This site asks a binder to cover aromatic and aliphatic side chains while finding room for the acidic groups scattered among them. Burying a greasy surface pays, but stripping water from a nearby charge can cost as much. The target is a HicB family antitoxin from a type II toxin-antitoxin system of Oscillatoriales, and the binder is a nanobody. All structures and binding effects here are model predictions, not experimental findings.

Target sequence: MVQGDRDIMLTYKGYTGNIEVDTDSRMFHGSVLDVKDVIAYHGSSYEELEQDFRGAIDDYLEYCRELGETLDKSLF

Starting nanobody: QVQLQESGGGLVQPGGSLRLSCAASGDVRRIYLVGWYRQSPGKQRELVATIRRSGSKNHVYSVKGRFTISRENAKNAWYLQMNSLKPEDTGVYYCHANALGAGDSWGQGTQVTVSS

In silico complex, binder last:
């Protein structure tokens, strides 16, 4: 389900992500914007998509801390 | 800096099973997302399933209940268990990985053919 407005966004902990619908896979999906690494998320519903978006960011941030990495967040 | 090698493809009858394997080498400790994709003749490559470093999994609608992605940490390996295969599952299956600071990597692909 694409509304034709690419400015509908998810936000969490200062990150922003897009929302797209893939009719072939019947899945909502997206990726975090303006970040060097790919942080992708998926869901069969908007609620699942939002939960996966938040989980993806939390997992990525924890992983970065474990490796001693600093995220390059170009939104600033 | 991450190399991926798929295996386990083949010819199978409808209703059959296959297990695809993806072995990673290089800077594997930085991998945070692995996925399986497939490409049927004349179509674009499409997502099948993903697994995060945390173990969280996603499967596309057409394979839910039939395919399962999994990981074996000790071997730096990921798997796609494919059950109840259908002719429409035919295609080249690719392993894909995202690694922190290294971008994405793709394997060479393994052919899966479901035909009677």
């Amino acid at each position: 389900m694409v509304q034709g407005d690419r400015d509908i966004m998810l936000t969490y902990k200062g990150y922003t992500g897009n929302i797209e619908v893939d009719t072939d896979s019947r899945m909502f999906h997206g990726s975090v914007l303006d970040v060097k690494d790919v942080i992708a998320y998926h869901g069969s519903s908007y609620e699942e998509l939002e939960q996966d978006f938040r989980g993806a960011i939390d997992d990525y941030l924890e992983y970065c801390r474990e490796l001693g990495e600093t995220l390059d967040k170009s939104l600033f | 800096q991450v190399q991926l090698q798929e295996s386990g493809g083949g010819l199978v009858q409808p209703g059959g099973s296959l297990r695809l394997s993806c072995a990673a080498s290089g800077d594997v400790r930085r991998i945070y997302l692995v996925g399986w994709y497939r490409q049927s003749p004349g179509k674009q490559r499409e997502l099948v399933a993903t697994i995060r470093r945390s173990g969280s999994k996603n499967h596309v609608y057409s394979v839910k209940g039939r395919f399962t992605i999994s990981r074996e940490n000790a071997k730096n390996a990921w798997y796609l268990q494919m059950n109840s295969l259908k002719p429409e599952d035919t295609g080249v299956y690719y392993c894909h990985a995202n690694a922190l600071g290294a971008g994405d990597s793709w394997g060479q692909g393994t052919q899966v053919t479901v035909s009677s």

Numbering runs sequentially along each chain and follows no antibody scheme. Each step makes its swaps in the parent sequence, the best design up to that point.

## Step 1: T50N and R52V

In CDR2, T50 grazes target H42, while R52 forms a salt bridge with target D52, hydrogen-bonds to the A40 backbone and rests on A56. What is the effect of T50N with R52V on binding?

Prediction: Negative, so the parent sequence stays. The variant cannot be placed reliably on the target. Valine lacks arginine's reach and charge, a plausible cause, though T50N may contribute.

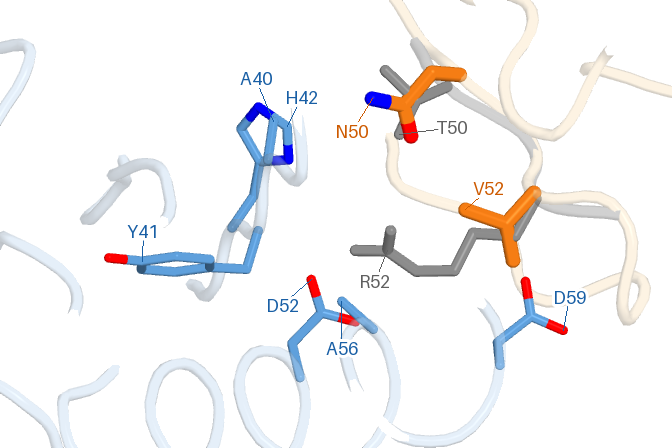
R52V and T50N laid onto the earlier design's pose near target A40, H42, D52 and A56, with old side chains gray, new ones orange and target residues blue. Only one of the repeated predictions is pictured each time, with dashes for its possible hydrogen bonds; the text counts only contacts that most of the models share.

## Step 2: Y32F and G101R

Y32 in CDR1 lies against target V38, Y60 and Y63 and hydrogen-bonds to the V38 backbone. G101 in CDR3 makes a backbone hydrogen bond to target D37. Is the Y32F, G101R variant expected to keep, gain or lose binding?

Prediction: Likely to gain, and both swaps carry forward. F32 gives up the hydrogen bond but still meets target V38 and Y63. R101 keeps the backbone bond, adds salt bridges to target D37 and D72, and hydrogen-bonds to Y60 and the T70 backbone. That network may explain the gain, but neither swap is tested alone.

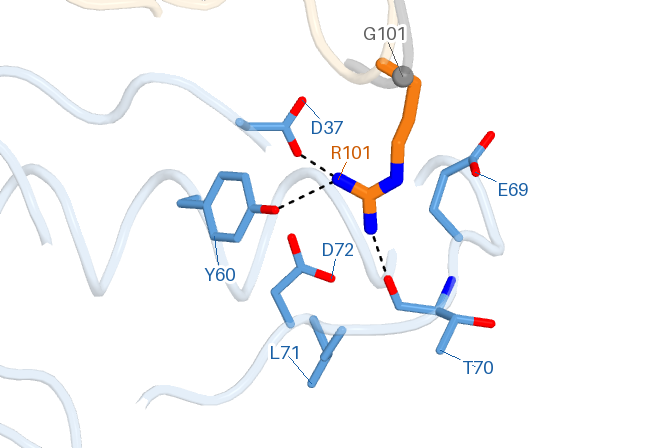
G101R among target D37, Y60, T70 and D72.

## Step 3: S56K and L100I

S56 in CDR2 only just reaches target D52, and L100 in CDR3 sits against target Y60, Y63, C64 and E69. Briefly, what do S56K and L100I do to binding?

Prediction: They improve it and join the parent sequence. K56 forms a salt bridge with target D52, and I100 trades target E69 for the nonpolar L67. Binder R52 gains a bridge to target D59 and loses its A40 bond, while binder K64 loses a bridge to target E48. Better matching of both charge and hydrophobic surface could be responsible.

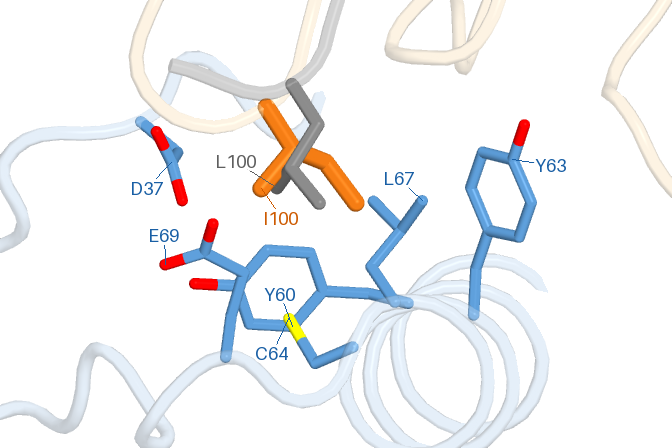
L100I beside target Y60, Y63, C64 and L67.

## Step 4: F32R

Binder F32 now rests on target D59, Y60 and Y63. Could you say whether F32R is a favourable change for binding?

Prediction: No, strongly unfavourable, and F32 stays. No dependable binding geometry emerges. Despite the acids nearby, this spot probably needs a nonpolar ring against the tyrosines and tolerates a buried charge poorly.

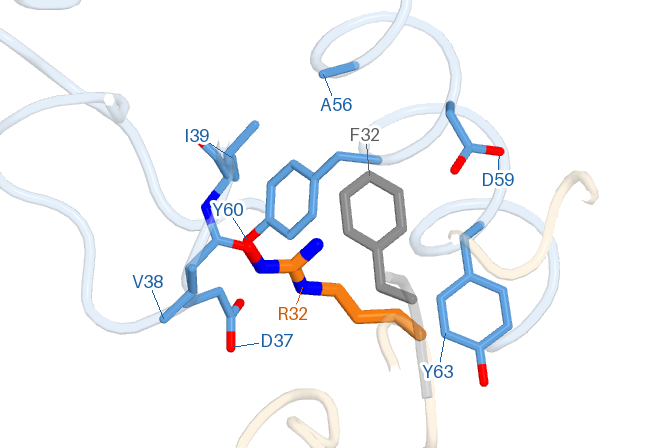
F32R near target V38, D59, Y60 and Y63.

## Step 5: R52T and N58K

Binder R52 bridges target D52 and D59 and leans on A56, while N58, also in CDR2, hydrogen-bonds to target D52. What is the verdict on R52T with N58K: tighter, looser or the same binding?

Prediction: Much looser, and neither is kept. The nanobody's placement becomes uncertain. Threonine cannot span the aspartates, and a lysine at 58 apparently fails to compensate or does harm of its own.

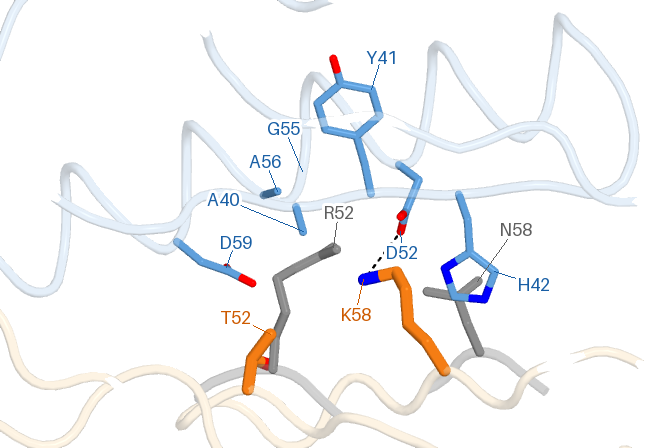
R52T and N58K near target H42, D52, A56 and D59.

## Step 6: R52Q

Binder R52 still pairs with target D52 and D59. What is the effect of R52Q alone on binding?

Prediction: Negative. Arginine stays. Q52 keeps contact with target A56 and hydrogen-bonds to D52, and binder F32 and L33 pick up target I39 and A40, respectively. The salt bridges are gone, however, which suggests that charge matters here as well as reach.

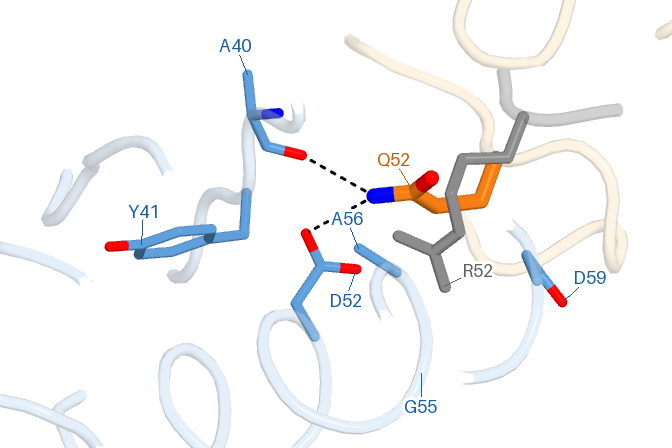
R52Q facing target D52, A56 and D59.

## Step 7: H59Y and A99D

H59 in CDR2 brushes target M27, and A99 in CDR3 brushes target D37. Should the H59Y, A99D variant keep, gain or lose binding?

Prediction: Likely to lose a great deal, so both are dropped. Y59 skims target M27 and S44, and D99 finds no lasting partner. Binder R29 loses its bond to target Y63, and binder R30 and R52 lose bridges to target E69 and D59, despite some new contacts elsewhere. Repulsion between binder D99 and target D37 is one possible cause.

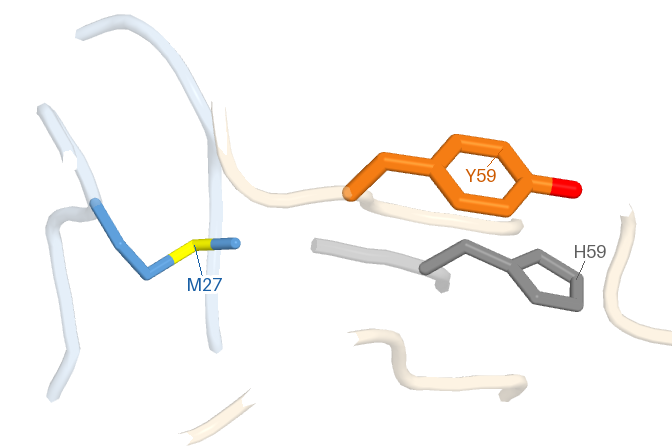
H59Y next to target M27.

## Step 8: F32L and R53W

Binder F32 covers target D59, Y60 and Y63, and R53 in CDR2 both lies against Y63 and hydrogen-bonds to it. In brief, how do F32L and R53W affect binding?

Prediction: They impair it, and the parent sequence stands. L32 retains the tyrosines but loses target D59, while W53 spreads over target E62, Y63 and E66 without the hydrogen bond. Binder I100 also slips off target L67. Leucine may fill the space less well than a ring, or tryptophan's bulk may shift the loops.

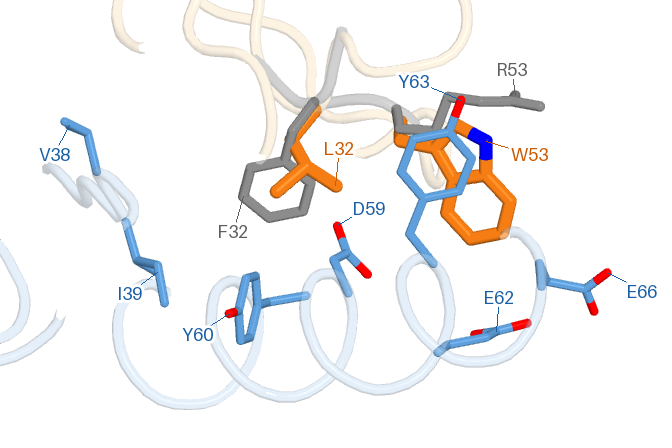
F32L and R53W along target D59, Y60, E62, Y63 and E66.

## Step 9: S54E and R101F

S54 in CDR2 hydrogen-bonds to target D59, and binder R101 links target D37, Y60 and the T70 backbone. Would S54E with R101F be favourable for binding?

Prediction: No, highly unfavourable, and both are discarded. The complex has no trustworthy arrangement. Either swap could be at fault, since glutamate brings acid close to acid and phenylalanine cannot make arginine's polar bonds.

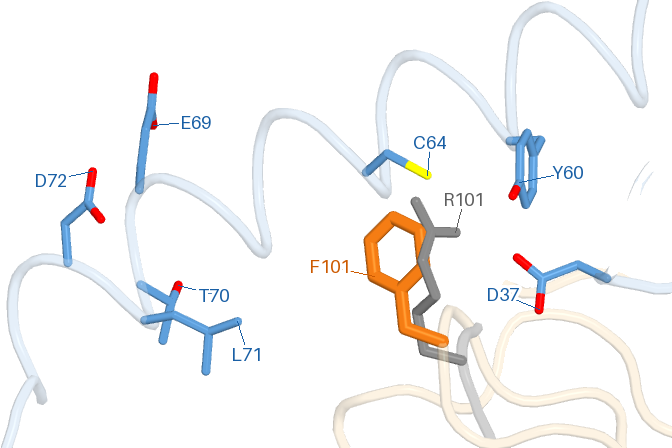
R101F near target D37, Y60, E69 and T70.

## Step 10: R101Y

The side chain of binder R101 pairs with target D37 and hydrogen-bonds to Y60 and the T70 backbone. Does R101Y give tighter, looser or the same binding?

Prediction: Looser, so R101 remains. Y101 holds only the backbone bond to target D37. This lone swap indicates that arginine's side-chain network is valuable and that a ring with a hydroxyl cannot replace it.

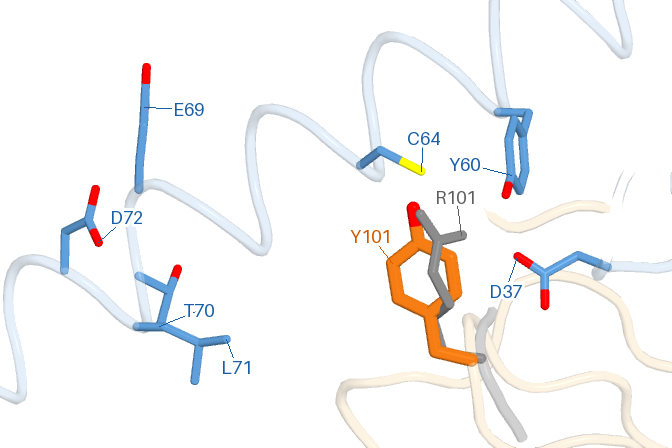
R101Y near target D37, Y60 and T70.

## Step 11: R53H

Binder R53 lies against target Y63 and hydrogen-bonds to it. What effect does R53H have on binding?

Prediction: Positive. H53 enters the parent sequence. It stays against target Y63 without the hydrogen bond, and binder S54 settles onto target D59. A compact ring may fit this helix better than a long, flexible chain, though the contacts alone do not clearly explain the gain.

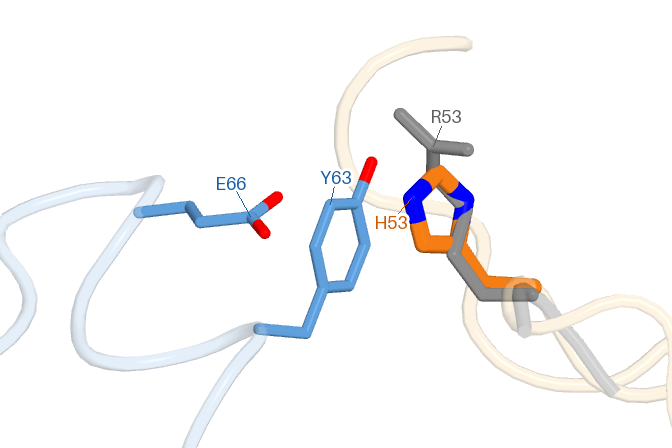
R53H beside target Y63 and E66.

## Step 12: I31H and L33R

In CDR1, I31 and L33 make only glancing contact with target Y63 and A40, respectively. Is binding expected to be kept, gained or lost with I31H and L33R?

Prediction: A large loss is likely, and neither carries forward. The new side chains remain marginal, but binder N58, N98 and I100 lose their respective contacts with target D52, V38 and C64. The original nonpolar residues may support the shape of the loops.

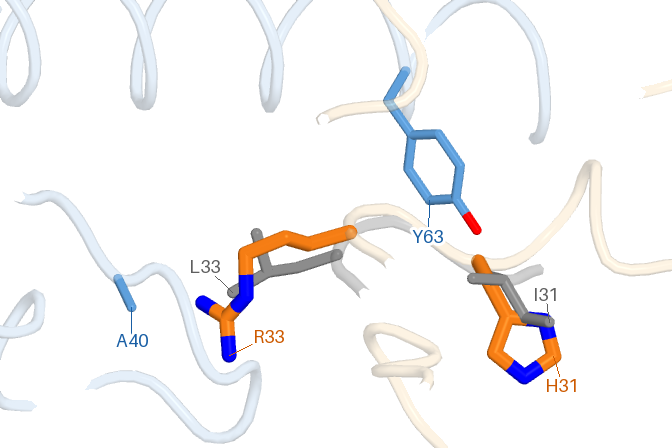
L33R and I31H near target A40 and Y63.

## Step 13: R29F and H53R

R29 in CDR1 hydrogen-bonds through its backbone to target Y63, which binder H53 also touches. Briefly: R29F plus H53R, and binding?

Prediction: The pair impairs it and is set aside. F29 keeps the backbone bond and adds contact with target L67, and R53 regains its hydrogen bond to target Y63. These additions do not account for the decline, but undoing step 11 plausibly contributes.

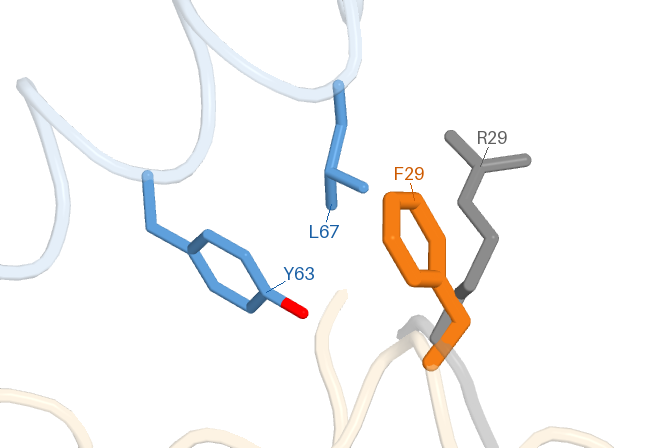
R29F beside target Y63 and L67.

## Step 14: H59F and I100T

Binder H59 hardly meets target M27, whereas binder I100 nestles among target Y60, Y63, C64 and L67. May I ask whether H59F with I100T favours binding?

Prediction: No, it is unfavourable, and the parent sequence is unchanged. F59 stays peripheral, and T100 only skims the patch that isoleucine filled. Backbone hydrogen bonds appear elsewhere, but binder F32 and R52 lose their packing and salt bridge with target D59. A smaller, polar residue at 100 probably buries too little hydrophobic surface, although H59F may share the blame.

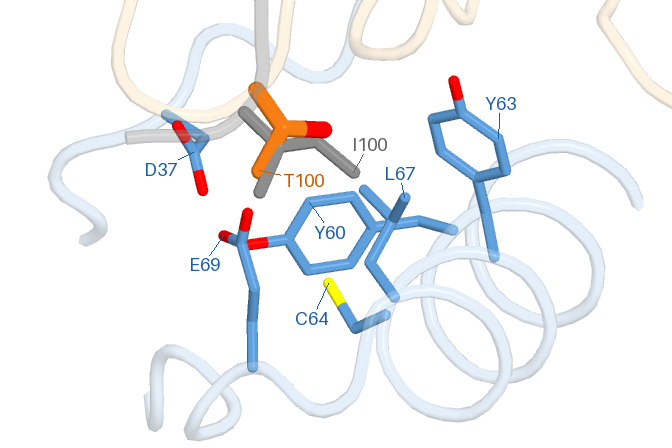
I100T among target Y60, Y63, C64 and L67.

## Step 15: K56R and R101G

Binder K56 pairs with target D52, and binder R101 engages target D37, Y60, E69, T70 and D72. What is the verdict on binding for K56R with R101G: tighter, looser or the same?

Prediction: Far looser, so both are rejected. R56 merely grazes target Q51 and D52, and G101 retains just the backbone bond to target D37. Contacts with target D59 also fall away. Losing salt bridges at both swapped positions is the likely reason.

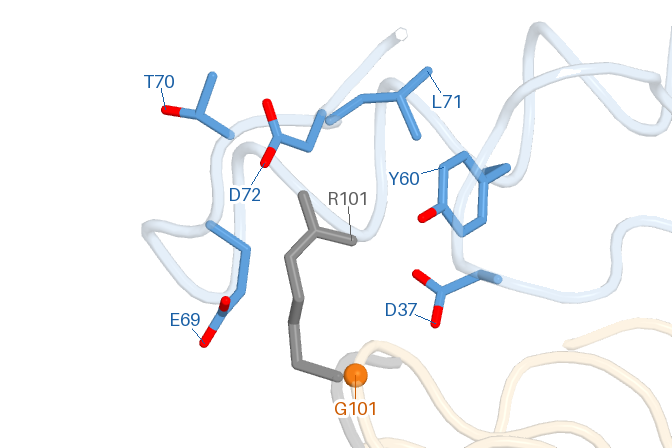
R101G near target D37, Y60, T70 and D72.

## Step 16: T50V and N98V

Binder T50 lightly touches target H42, and N98 in CDR3 rests on target V38. What is the effect of T50V with N98V on binding?

Prediction: Positive, and both pass into the parent sequence. V50 now sits properly against target H42, and V98 keeps the contact with target V38. Nonpolar side chains probably cost less to bury here than polar ones, but the share of each swap is unknown.

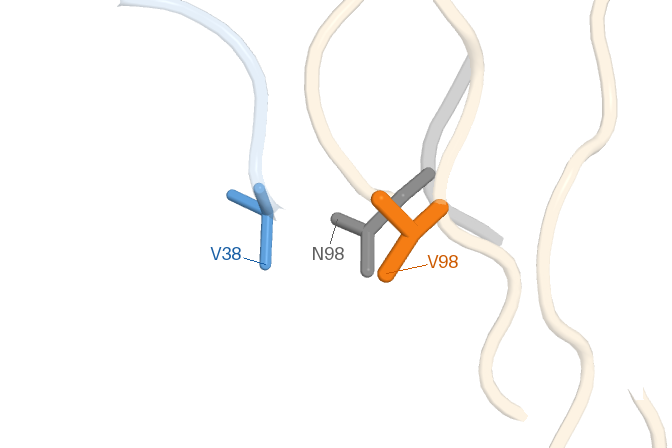
N98V next to target V38.

## Step 17: R29L and R101I

Binder R29 has its backbone bond to target Y63, and binder R101 now bridges target D37 and E69 while bonding to Y60 and T70. Would the R29L, R101I variant keep, gain or lose binding?

Prediction: Likely to lose heavily, and both arginines stay. The bonds from the binder's backbone survive at both positions, but the side-chain network at 101 vanishes, as does the bridge from binder R30 to target E69. Given step 10, position 101 is the stronger suspect.

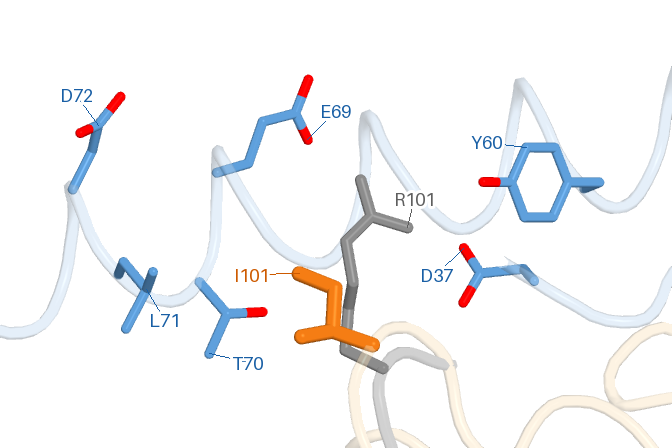
R101I near target D37, Y60, E69 and T70.

## Step 18: I31W and F32P

Binder I31 sits at the fringe of target Y63, and binder F32 lies across target D59, Y60 and Y63. In short, what do I31W and F32P do to binding?

Prediction: They impair it severely and are not kept. W31 has no stable contact, and P32 scarcely reaches target D59. Binder R29, R30 and R52 lose bonds to target Y63, E69 and D59, though other contacts form. Proline removes the aromatic face and may distort CDR1, as may the bulky tryptophan.

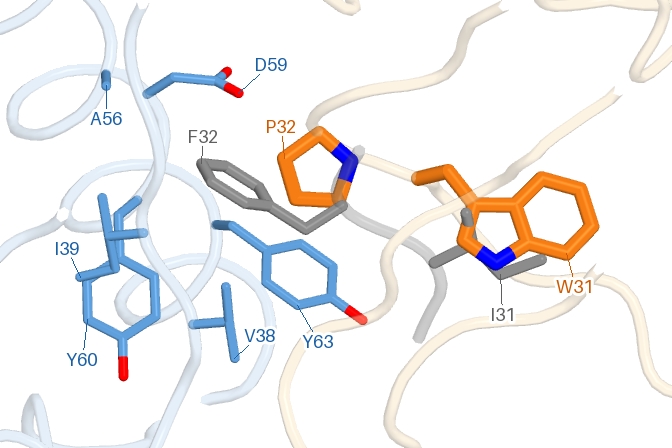
F32P and I31W near target V38, D59, Y60 and Y63.

## Step 19: N58R and R101V

Binder N58 now rests on target H42, and binder R101 holds target D37, Y60, E69 and T70. Could you say whether N58R with R101V is favourable for binding?

Prediction: No, very unfavourable, and the parent sequence stands. R58 bonds to the target's H42 backbone, touches E48 and bridges D52, but binder K56 loses its own bridge to that aspartate. V101 keeps only the backbone bond to target D37. Exchanging one partner of target D52 for another seems unable to offset the loss at 101.

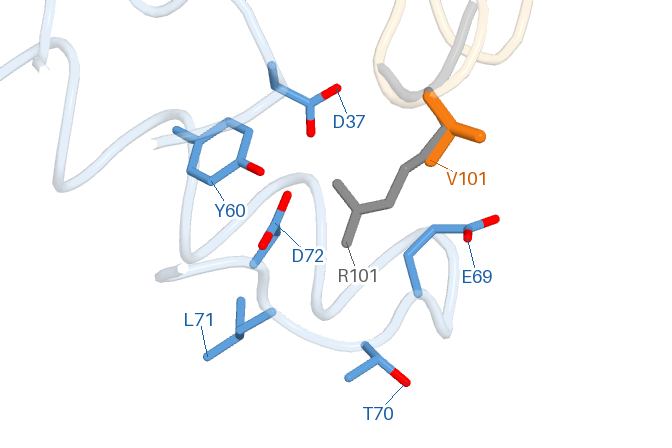
R101V near target D37, Y60, E69 and T70.

## What does this target want from a binder?

The best design comes from step 16 and carries Y32F, T50V, R53H, S56K, N98V, L100I and G101R. It is predicted to bind far better than the start, with moderate confidence in the modelled interface.

Final nanobody: QVQLQESGGGLVQPGGSLRLSCAASGDVRRIFLVGWYRQSPGKQRELVAVIRHSGKKNHVYSVKGRFTISRENAKNAWYLQMNSLKPEDTGVYYCHAVAIRAGDSWGQGTQVTVSS

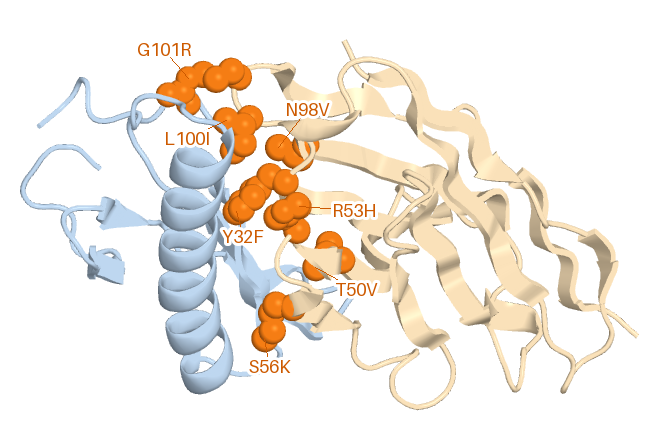
The whole final complex, with the target pale blue, the binder pale orange and side chains that differ from the start as orange spheres.

The predictions favour nonpolar cover for the target's Y60 and Y63, flanked by well-placed positive charges. On the binder, that means phenylalanine at 32, isoleucine at 100 and a compact histidine at 53. It also means arginine at 52, for target D52 and D59, and at 101, for target D37 and its neighbours. Single swaps support the choices at 32, 52, 53 and 101. Isoleucine at 100, lysine at 56 and valines at 50 and 98 are favoured only as members of pairs.

The predictions argue against neutral replacements for binder R52 or R101, and against arginine at 32. Paired swaps also caution against proline at 32, acids at 54 or 99, and polar residues at 31, 33 or 100. Positive charge appears useful where it can reach an acid without disturbing the nonpolar packing, and extra contacts alone do not ensure better predicted binding.